How do you get a small protein to grip a surface where aromatic rings sit among acidic and polar side chains? Covering the rings can pay, but any charge covered along with them loses water and needs a partner in return. That was the problem posed by our target, the transcription antitermination protein NusB from Alphaproteobacteria.

The target sequence was: MSAPLPTSRRAAARLAAVQALYQLSEGAHEAREVIDQFVSVRTTEAGEGGMRPDADRGFFGELVEGSDSHRAELQPILEVALAGRTWDRVDRLVKAILLAAAYELRFRPDVPARVAINEYVEIAHDFFDQGEPGFINSVLDRVARTTRAAEFGP

The starting design, a helical minibinder of 82 residues, was: MIFEALLEIVEEFKSNGGSFKDALRVLKEKVKEYQRRHHHHLHRKRRRRLEFLLNKINFRLKNKDFDFEDIEKILERLKRSE

Predicted starting complex, target first:
């Protein structure tokens, strides 16, 4: 039996990372504590707040820890991309999606920018039915043009 | 449907002066029952939202810094997307 496709393992990791970043934003817990909680929950308890066992655990941990530790660099990039909207007024789950995506766009050049954006927009569609996925797409497009200029034409 | 039913449970506990942690335990049981009943036919979107909700419930069961208004905001967001 071959291993799960890298894209499915990474997709599960991205979803878990968004959930972990949301949780981190709600409390005083450290990123490592939140990561350990998500990793320790088993498959039969996946719906109880854990990470899927087929998820890329290394990528998950990198997304959460990296997004949190690089917030001082990432948040200004996101604030510019908001085009006049105030970061503090952005929905908490939307913030988690944007932060994880901005980390990946800035620090994971092995993932094409359009692929990363599409993955996080798909997560947004899981949780929002109105303008939020389109808003997220627009913000992340602006972030990618800042962090990934070579992938975009002049 | 499911998220509206869960909100009604929260309101019942609030109205009766019930325990927040007890409300969370009832919500958890209802979500797990719903997941069992719909296991093979649960739409991806609803499955992801229920998993998200269970994550938030479990975190709140282990922490004392949350209240009814907090879980209501989460349920309202999830219901709005239904």
């Amino acid at each position: 039996m071959s291993a799960p496709l890298p894209t499915s393992r990474r997709a599960a990791a991205r979803l878990a990372a968004v959930q972990a970043l949301y949780q981190l934003s709600e409390g005083a817990h450290e990123a490592r504590e939140v990561i350990d909680q998500f990793v320790s929950v088993r498959t039969t308890e996946a719906g109880e707040g854990g990470m899927r066992p087929d998820a890329d655990r290394g990528f998950f941990g990198e997304l959460v820890e990296g997004s949190d530790s690089h917030r001082a660099e990432l948040q200004p990039i996101l604030e510019v991309a908001l085009a006049g909207r105030t970061w503090d007024r952005v929905d908490r789950l939307v913030k988690a999606i944007l932060l994880a995506a901005a980390y990946e766009l800035r620090f994971r050049p092995d993932v094409p920018a359009r692929v990363a954006i599409n993955e996080y927009v798909e997560i947004a569609h899981d949780f929002f039915d109105q303008g939020e996925p389109g808003f997220i797409n627009s913000v992340l497009d602006r972030v990618a043009r800042t962090t990934r200029a070579a992938e975009f034409g002049p | 449907m499911i998220f509206e039913a869960l909100l009604e449970i929260v309101e019942e506990f609030k109205s009766n002066g019930g325990s927040f942690k007890d409300a969370l335990r009832v919500l958890k049981e209802k979500v797990k029952e719903y997941q069992r009943r719909h296991h093979h036919h649960l739409h991806r979107k609803r499955r992801r939202r229920l998993e998200f909700l269970l994550n938030k419930i479990n975190f709140r069961l282990k922490n004392k810094d949350f209240d009814f208004e907090d879980i209501e905001k989460i349920l309202e967001r999830l219901k709005r997307s239904e």

Every structure and every effect on binding was computed, not measured. The binder met NusB mainly through its third helix, with help from the second and fourth. At each step, a script made replacements in the best design so far, which I'll call the parent.

We began with L78F, in the binder's fourth helix, where the leucine only grazed target Phe127. Benchmarked against the parent, the variant ranked higher for predicted binding. The new ring packed against Phe127, probably because it could span a gap that leucine left open, and binder Arg49 gained a hydrogen bond to that residue's backbone. L78F was carried forward.

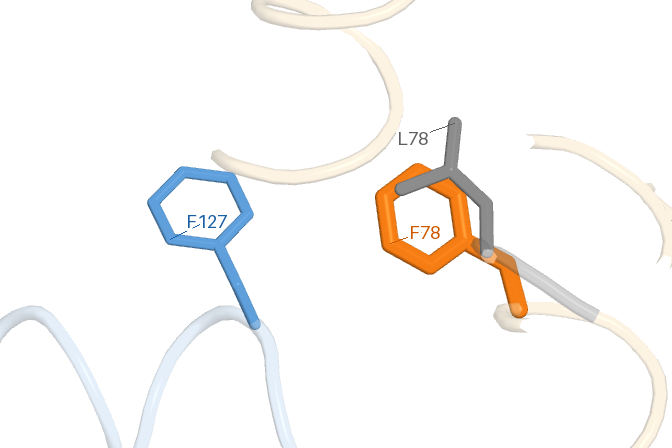
L78F beside target Phe127, with the old side chain in gray, the new one in orange and the target in blue. Dashes in these pictures mark polar contacts in a single prediction; the description keeps to bonds found in a majority of the models.

The next step combined K28D and F52K. Lys28, in the binder's second helix, had formed a salt bridge with target Glu48, while Phe52, in its third, nestled among target Gln19, Tyr22, Leu93 and Phe127. In silico, the pair lowered affinity sharply, and no reliable bound arrangement emerged. Burying a lysine and pointing an acid at an acid could both have been costly, but this step could not separate them.

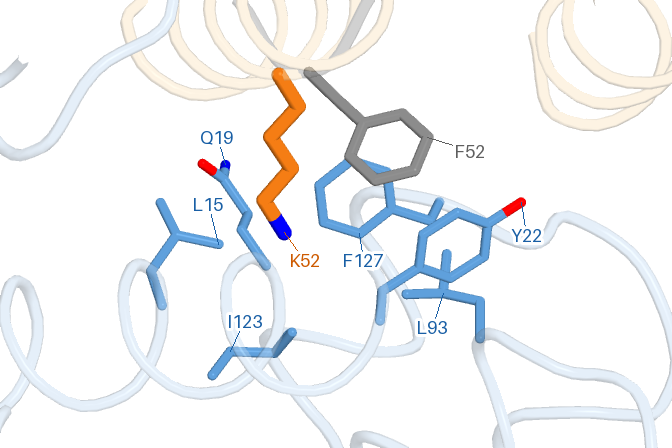
F52K laid onto the parent's pose, amid target residues including Tyr22, Leu93 and Phe127.

Then came K56M, in the third helix, where the lysine lay against target Tyr22 and paired with target Glu26. With K56M, predicted binding improved, and this became the parent. Methionine gave up the salt bridge but stayed against Tyr22, and binder Asn55 gained hydrogen bonds to target Gln19 and the Gly50 backbone. A flexible, uncharged side chain may simply have been easier to bury beside that ring.

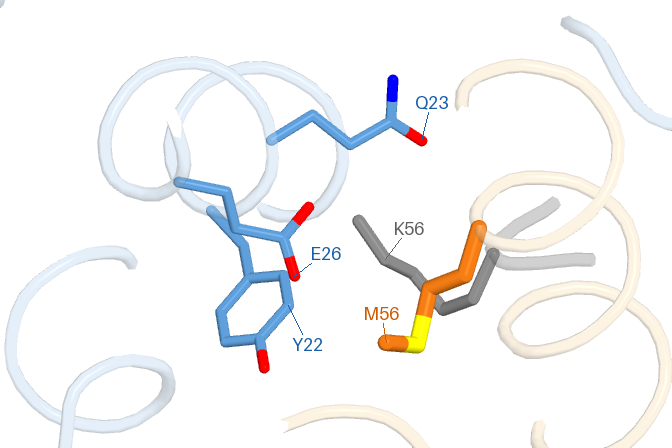
K56M with target Tyr22, Gln23 and Glu26.

K73R changed a fourth-helix lysine that had no steady partner on NusB. Our calculations indicated that it was about neutral toward complex formation. The arginine came near target Arg92, a like charge that presumably offered it nothing, and the parent stayed.

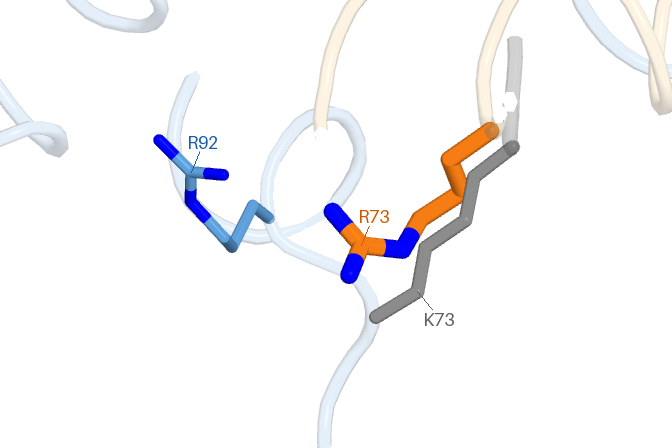
K73R near target Arg92.

F52Q took us back to the binder ring that sat among target Gln19, Tyr22, Leu93 and Phe127. Relative to the parent, it was predicted to be highly detrimental to binding. The variant could not be placed on the target with confidence. This time the replacement stood alone, suggesting that a polar amide could not stand in for the ring's broad, nonpolar surface.

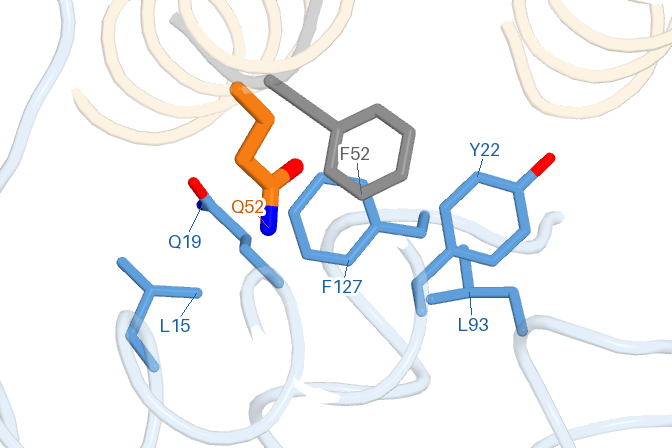
F52Q laid onto the parent's pose, with target Leu15, Gln19, Tyr22, Leu93 and Phe127.

R49H and K62R arrived together in the third helix. Binder Arg49 had hydrogen-bonded to the target's Asp126 backbone, rested on its Phe127 and formed a salt bridge with its Asp129; binder Lys62 just brushed target Gln37. Set against the parent, the variant ranked lower for predicted binding. Arg62 leaned more fully on Gln37, while His49 kept the backbone bond and packing but lost the salt bridge. Binder Ser81 also let go of Asp129, so neglect of that acid was a plausible cause, though neither replacement was tested alone.

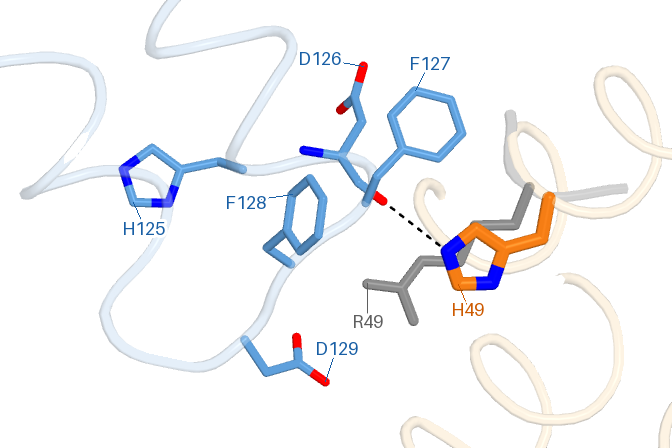
R49H beside the target stretch from His125 to Asp129.

R44Q, earlier in the same helix, replaced an arginine that paired with target Asp126. In silico, affinity hardly changed, and we kept the parent. Glutamine made only glancing contact with Asp126, so that salt bridge was probably worth little, as is common for charges open to water.

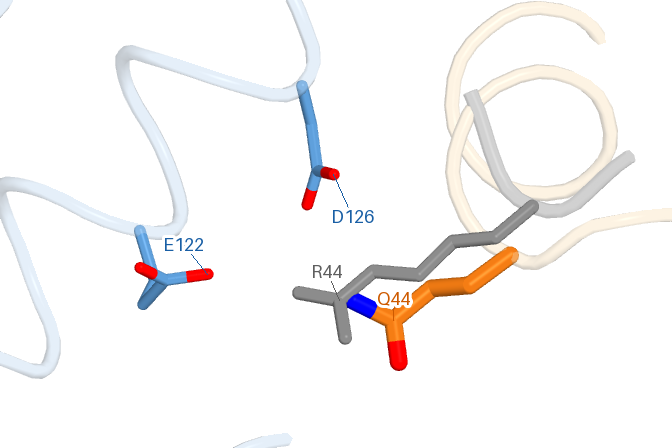
R44Q with target Glu122 and Asp126.

Next was R49I on its own, replacing the arginine that engaged target Asp126, Phe127 and Asp129. With R49I, modelled binding weakened greatly. Isoleucine still lay against Phe127, but made neither the backbone hydrogen bond nor the salt bridge. Nonpolar contact alone apparently fell short here.

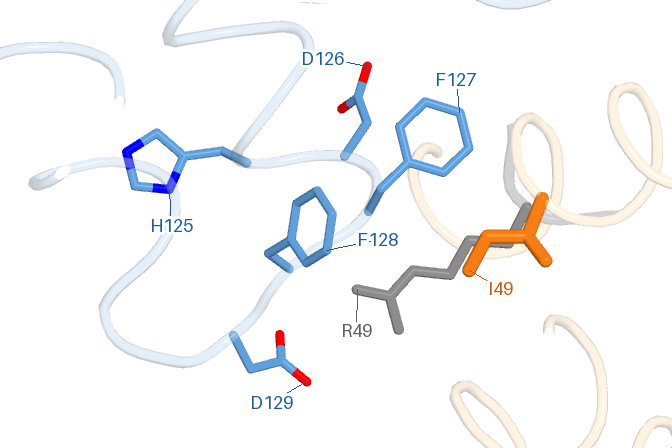
R49I with target residues including Asp126, Phe127 and Asp129.

R49L changed that same arginine, now together with N58T, at a third-helix asparagine hydrogen-bonded to the backbone of target Glu48. Our calculations indicated that the pair strongly disfavored complex formation. Leucine retained only the packing on target Phe127, threonine lost the backbone bond and scarcely reached target Gln37, and binder Met56 slipped off target Tyr22. The resemblance to R49I pointed toward the arginine's missing polar contacts, although N58T may have contributed.

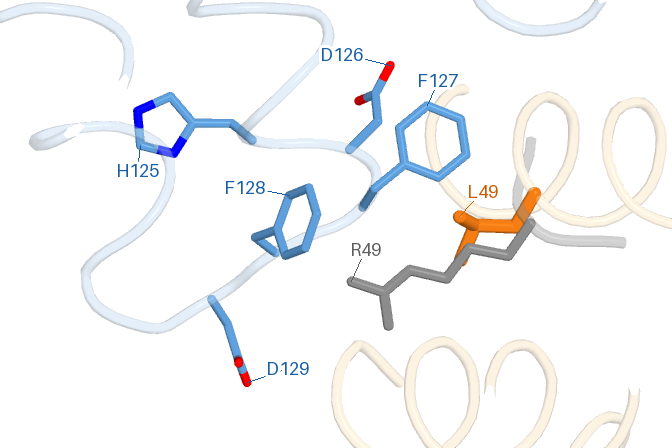
R49L alongside target residues His125 through Asp129.

K45Q altered a third-helix lysine that rested on target Asp126 and formed a salt bridge with target Asp129. Relative to the parent, it was predicted to be roughly neutral for binding, and it was not kept. Glutamine preserved the packing and hydrogen-bonded to the target's Asp129 and His125 backbone, which may have made up for the lost charge pair.

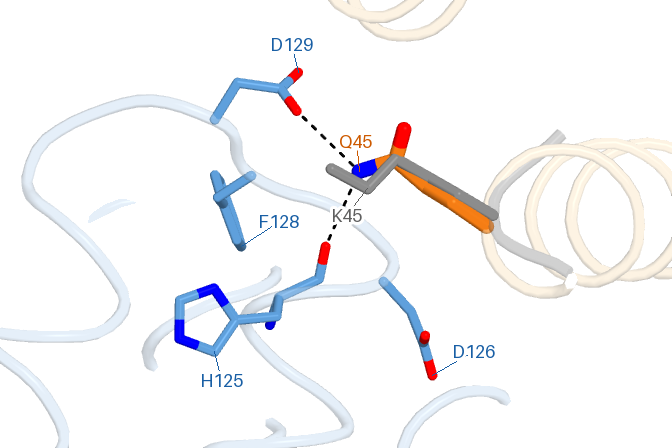
K45Q with target His125, Asp126, Phe128 and Asp129.

N58H revisited the binder asparagine that bonded to the backbone of target Glu48. Benchmarked against the parent, this variant ranked about equally for predicted binding. Histidine settled against target Val41 instead, seemingly an even trade of a hydrogen bond for packing. The asparagine stayed.

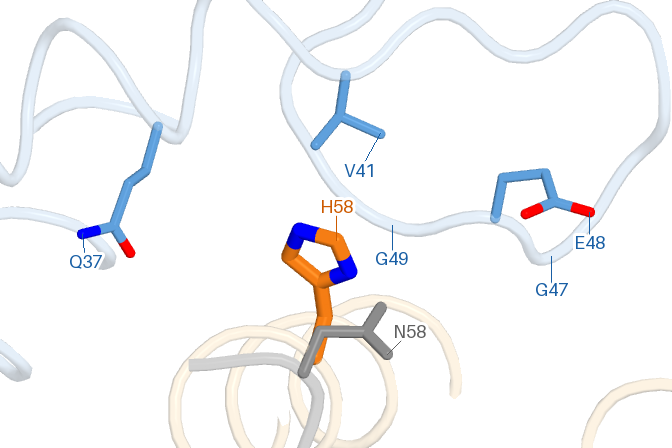
N58H with target Gln37, Val41 and the loop from Gly47 to Gly49.

F52S put a serine where the binder's ring met target Gln19, Tyr22, Leu93 and Phe127. In silico, affinity fell steeply. There was no trustworthy pose to inspect, but a small, polar side chain would presumably have left most of the ring's space empty.

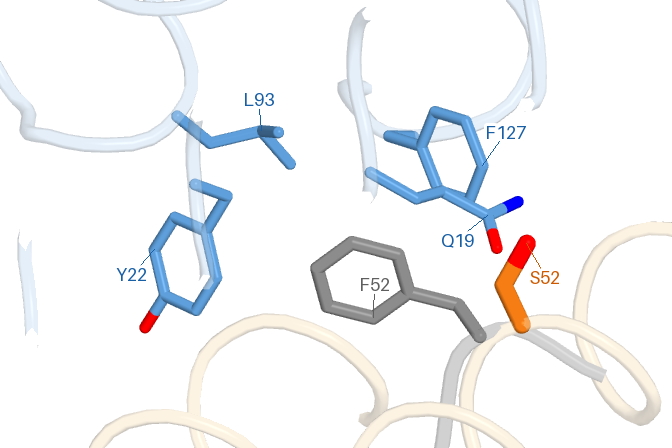
F52S laid onto the parent's pose, with target Gln19, Tyr22, Leu93 and Phe127.

Another step paired R48I with S81N. Arg48, in the binder's third helix, had touched target Leu15 and Asp126, forming a salt bridge with the latter; Ser81, in its fourth, had packed against and hydrogen-bonded to target Asp129. With both replacements, predicted binding improved, giving us a new parent. Isoleucine lost the salt bridge but kept the packing and extended it to target Phe127, whose backbone also gained a hydrogen bond from binder Arg49. Asparagine did much what serine had done. Better cover for Phe127 was an attractive explanation, but the credit belonged to the pair.

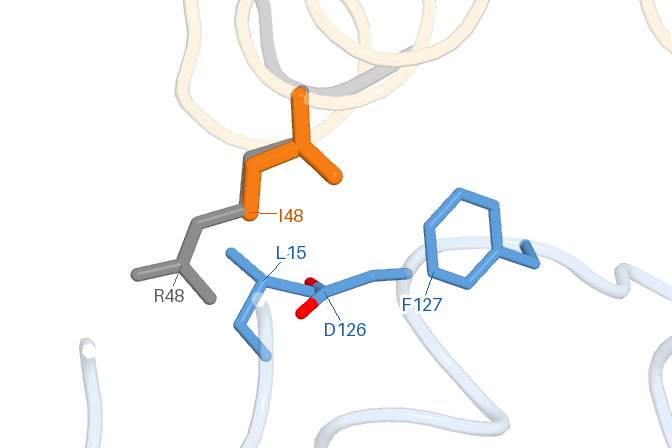
R48I with target Leu15, Asp126 and Phe127.

K73R then came up again in this new parent, where the lysine still lacked a lasting target contact. Our calculations indicated little effect on complex formation, and the lysine was retained. Once more the arginine approached target Arg92, apparently finding nothing to attract it.

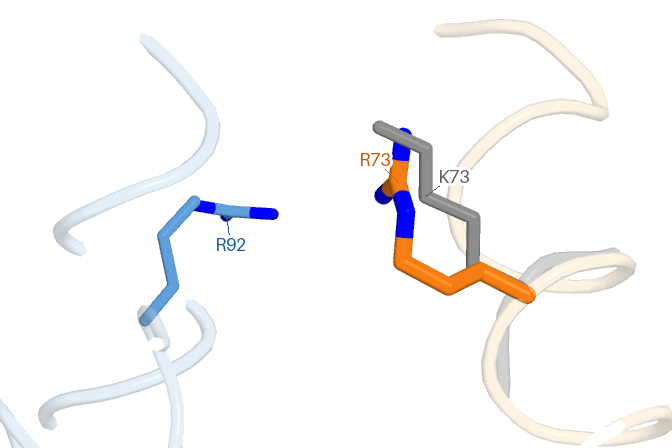
K73R in the updated parent, near target Arg92.

F52W placed a larger aromatic where phenylalanine met target Gln19, Tyr22, Leu93 and Phe127. Compared with the parent, it was predicted to be detrimental to binding. Tryptophan kept those neighbors, but binder Phe59 lost touch with target Val34, and binder Phe78 with target Phe127. The extra bulk may have eased the surrounding interface apart.

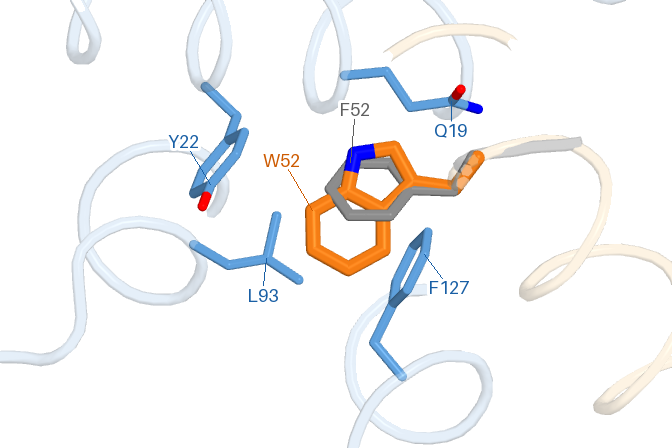
F52W among target Gln19, Tyr22, Leu93 and Phe127.

E8D shortened a glutamate in the first helix that had no regular contact with NusB. The variant ranked about level with the parent for predicted binding and was set aside. Aspartate found no partner either, probably being too far away to matter.

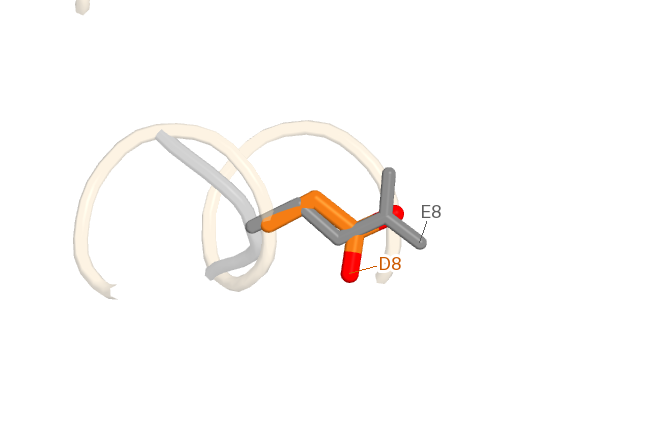
E8D, with no target residue close enough to be drawn.

N81F replaced the fourth-helix asparagine that touched and hydrogen-bonded to target Asp129. In silico, it lowered affinity by a wide margin. The ring merely skimmed target Leu93, Phe127, Phe128 and Asp129. Along the same helix, binder Asp70, Arg77 and Phe78 lost their contacts with target Arg92, Phe128 and Phe127, respectively. A bulky group unable to make that hydrogen bond had probably unsettled the helix's fit.

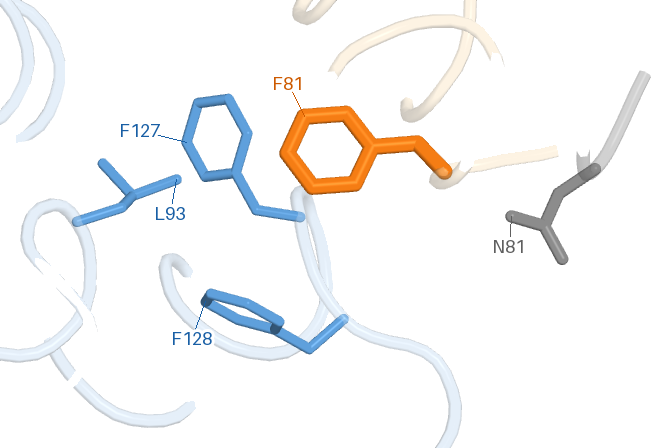
N81F with the parent laid onto the new pose, beside target Leu93, Phe127 and Phe128.

So the best design carried L78F, K56M, R48I and S81N. It ranked far above the starting design for predicted binding, and its interface was modelled with confidence.

Its sequence was: MIFEALLEIVEEFKSNGGSFKDALRVLKEKVKEYQRRHHHHLHRKRRIRLEFLLNMINFRLKNKDFDFEDIEKILERFKRNE

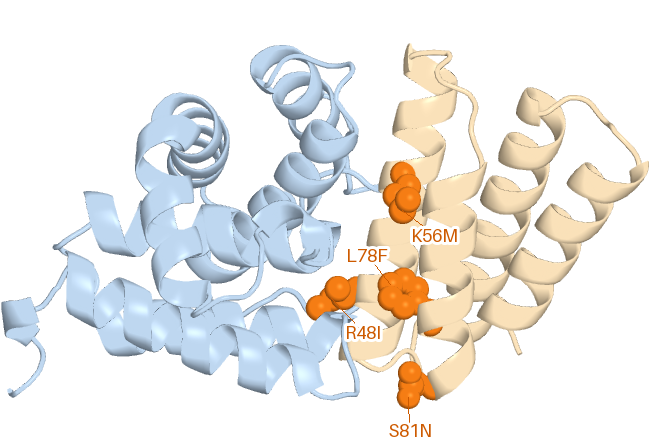
The whole final complex, with NusB in pale blue, the binder in pale orange and the side chains changed from the start as orange spheres.

What, then, did NusB want from a binder? The predictions favored snug, nonpolar packing around its Tyr22 and Phe127: phenylalanine at binder positions 52 and 78, methionine at 56, and isoleucine at 48, though that was tested only alongside S81N. Beside this patch they favored polar partners for target Asp129, with a small hydrogen-bonding residue at binder position 81 and, at 49, an arginine that also reached the target backbone. Binder Asn55 and Phe59 were well embedded in the modelled interface but never varied, while positions 8, 44, 45, 58 and 73 tolerated the single replacements tried without gain. The predictions argued against a polar, charged or oversized side chain at 52, a purely aliphatic one at 49, and a bulky ring at 81.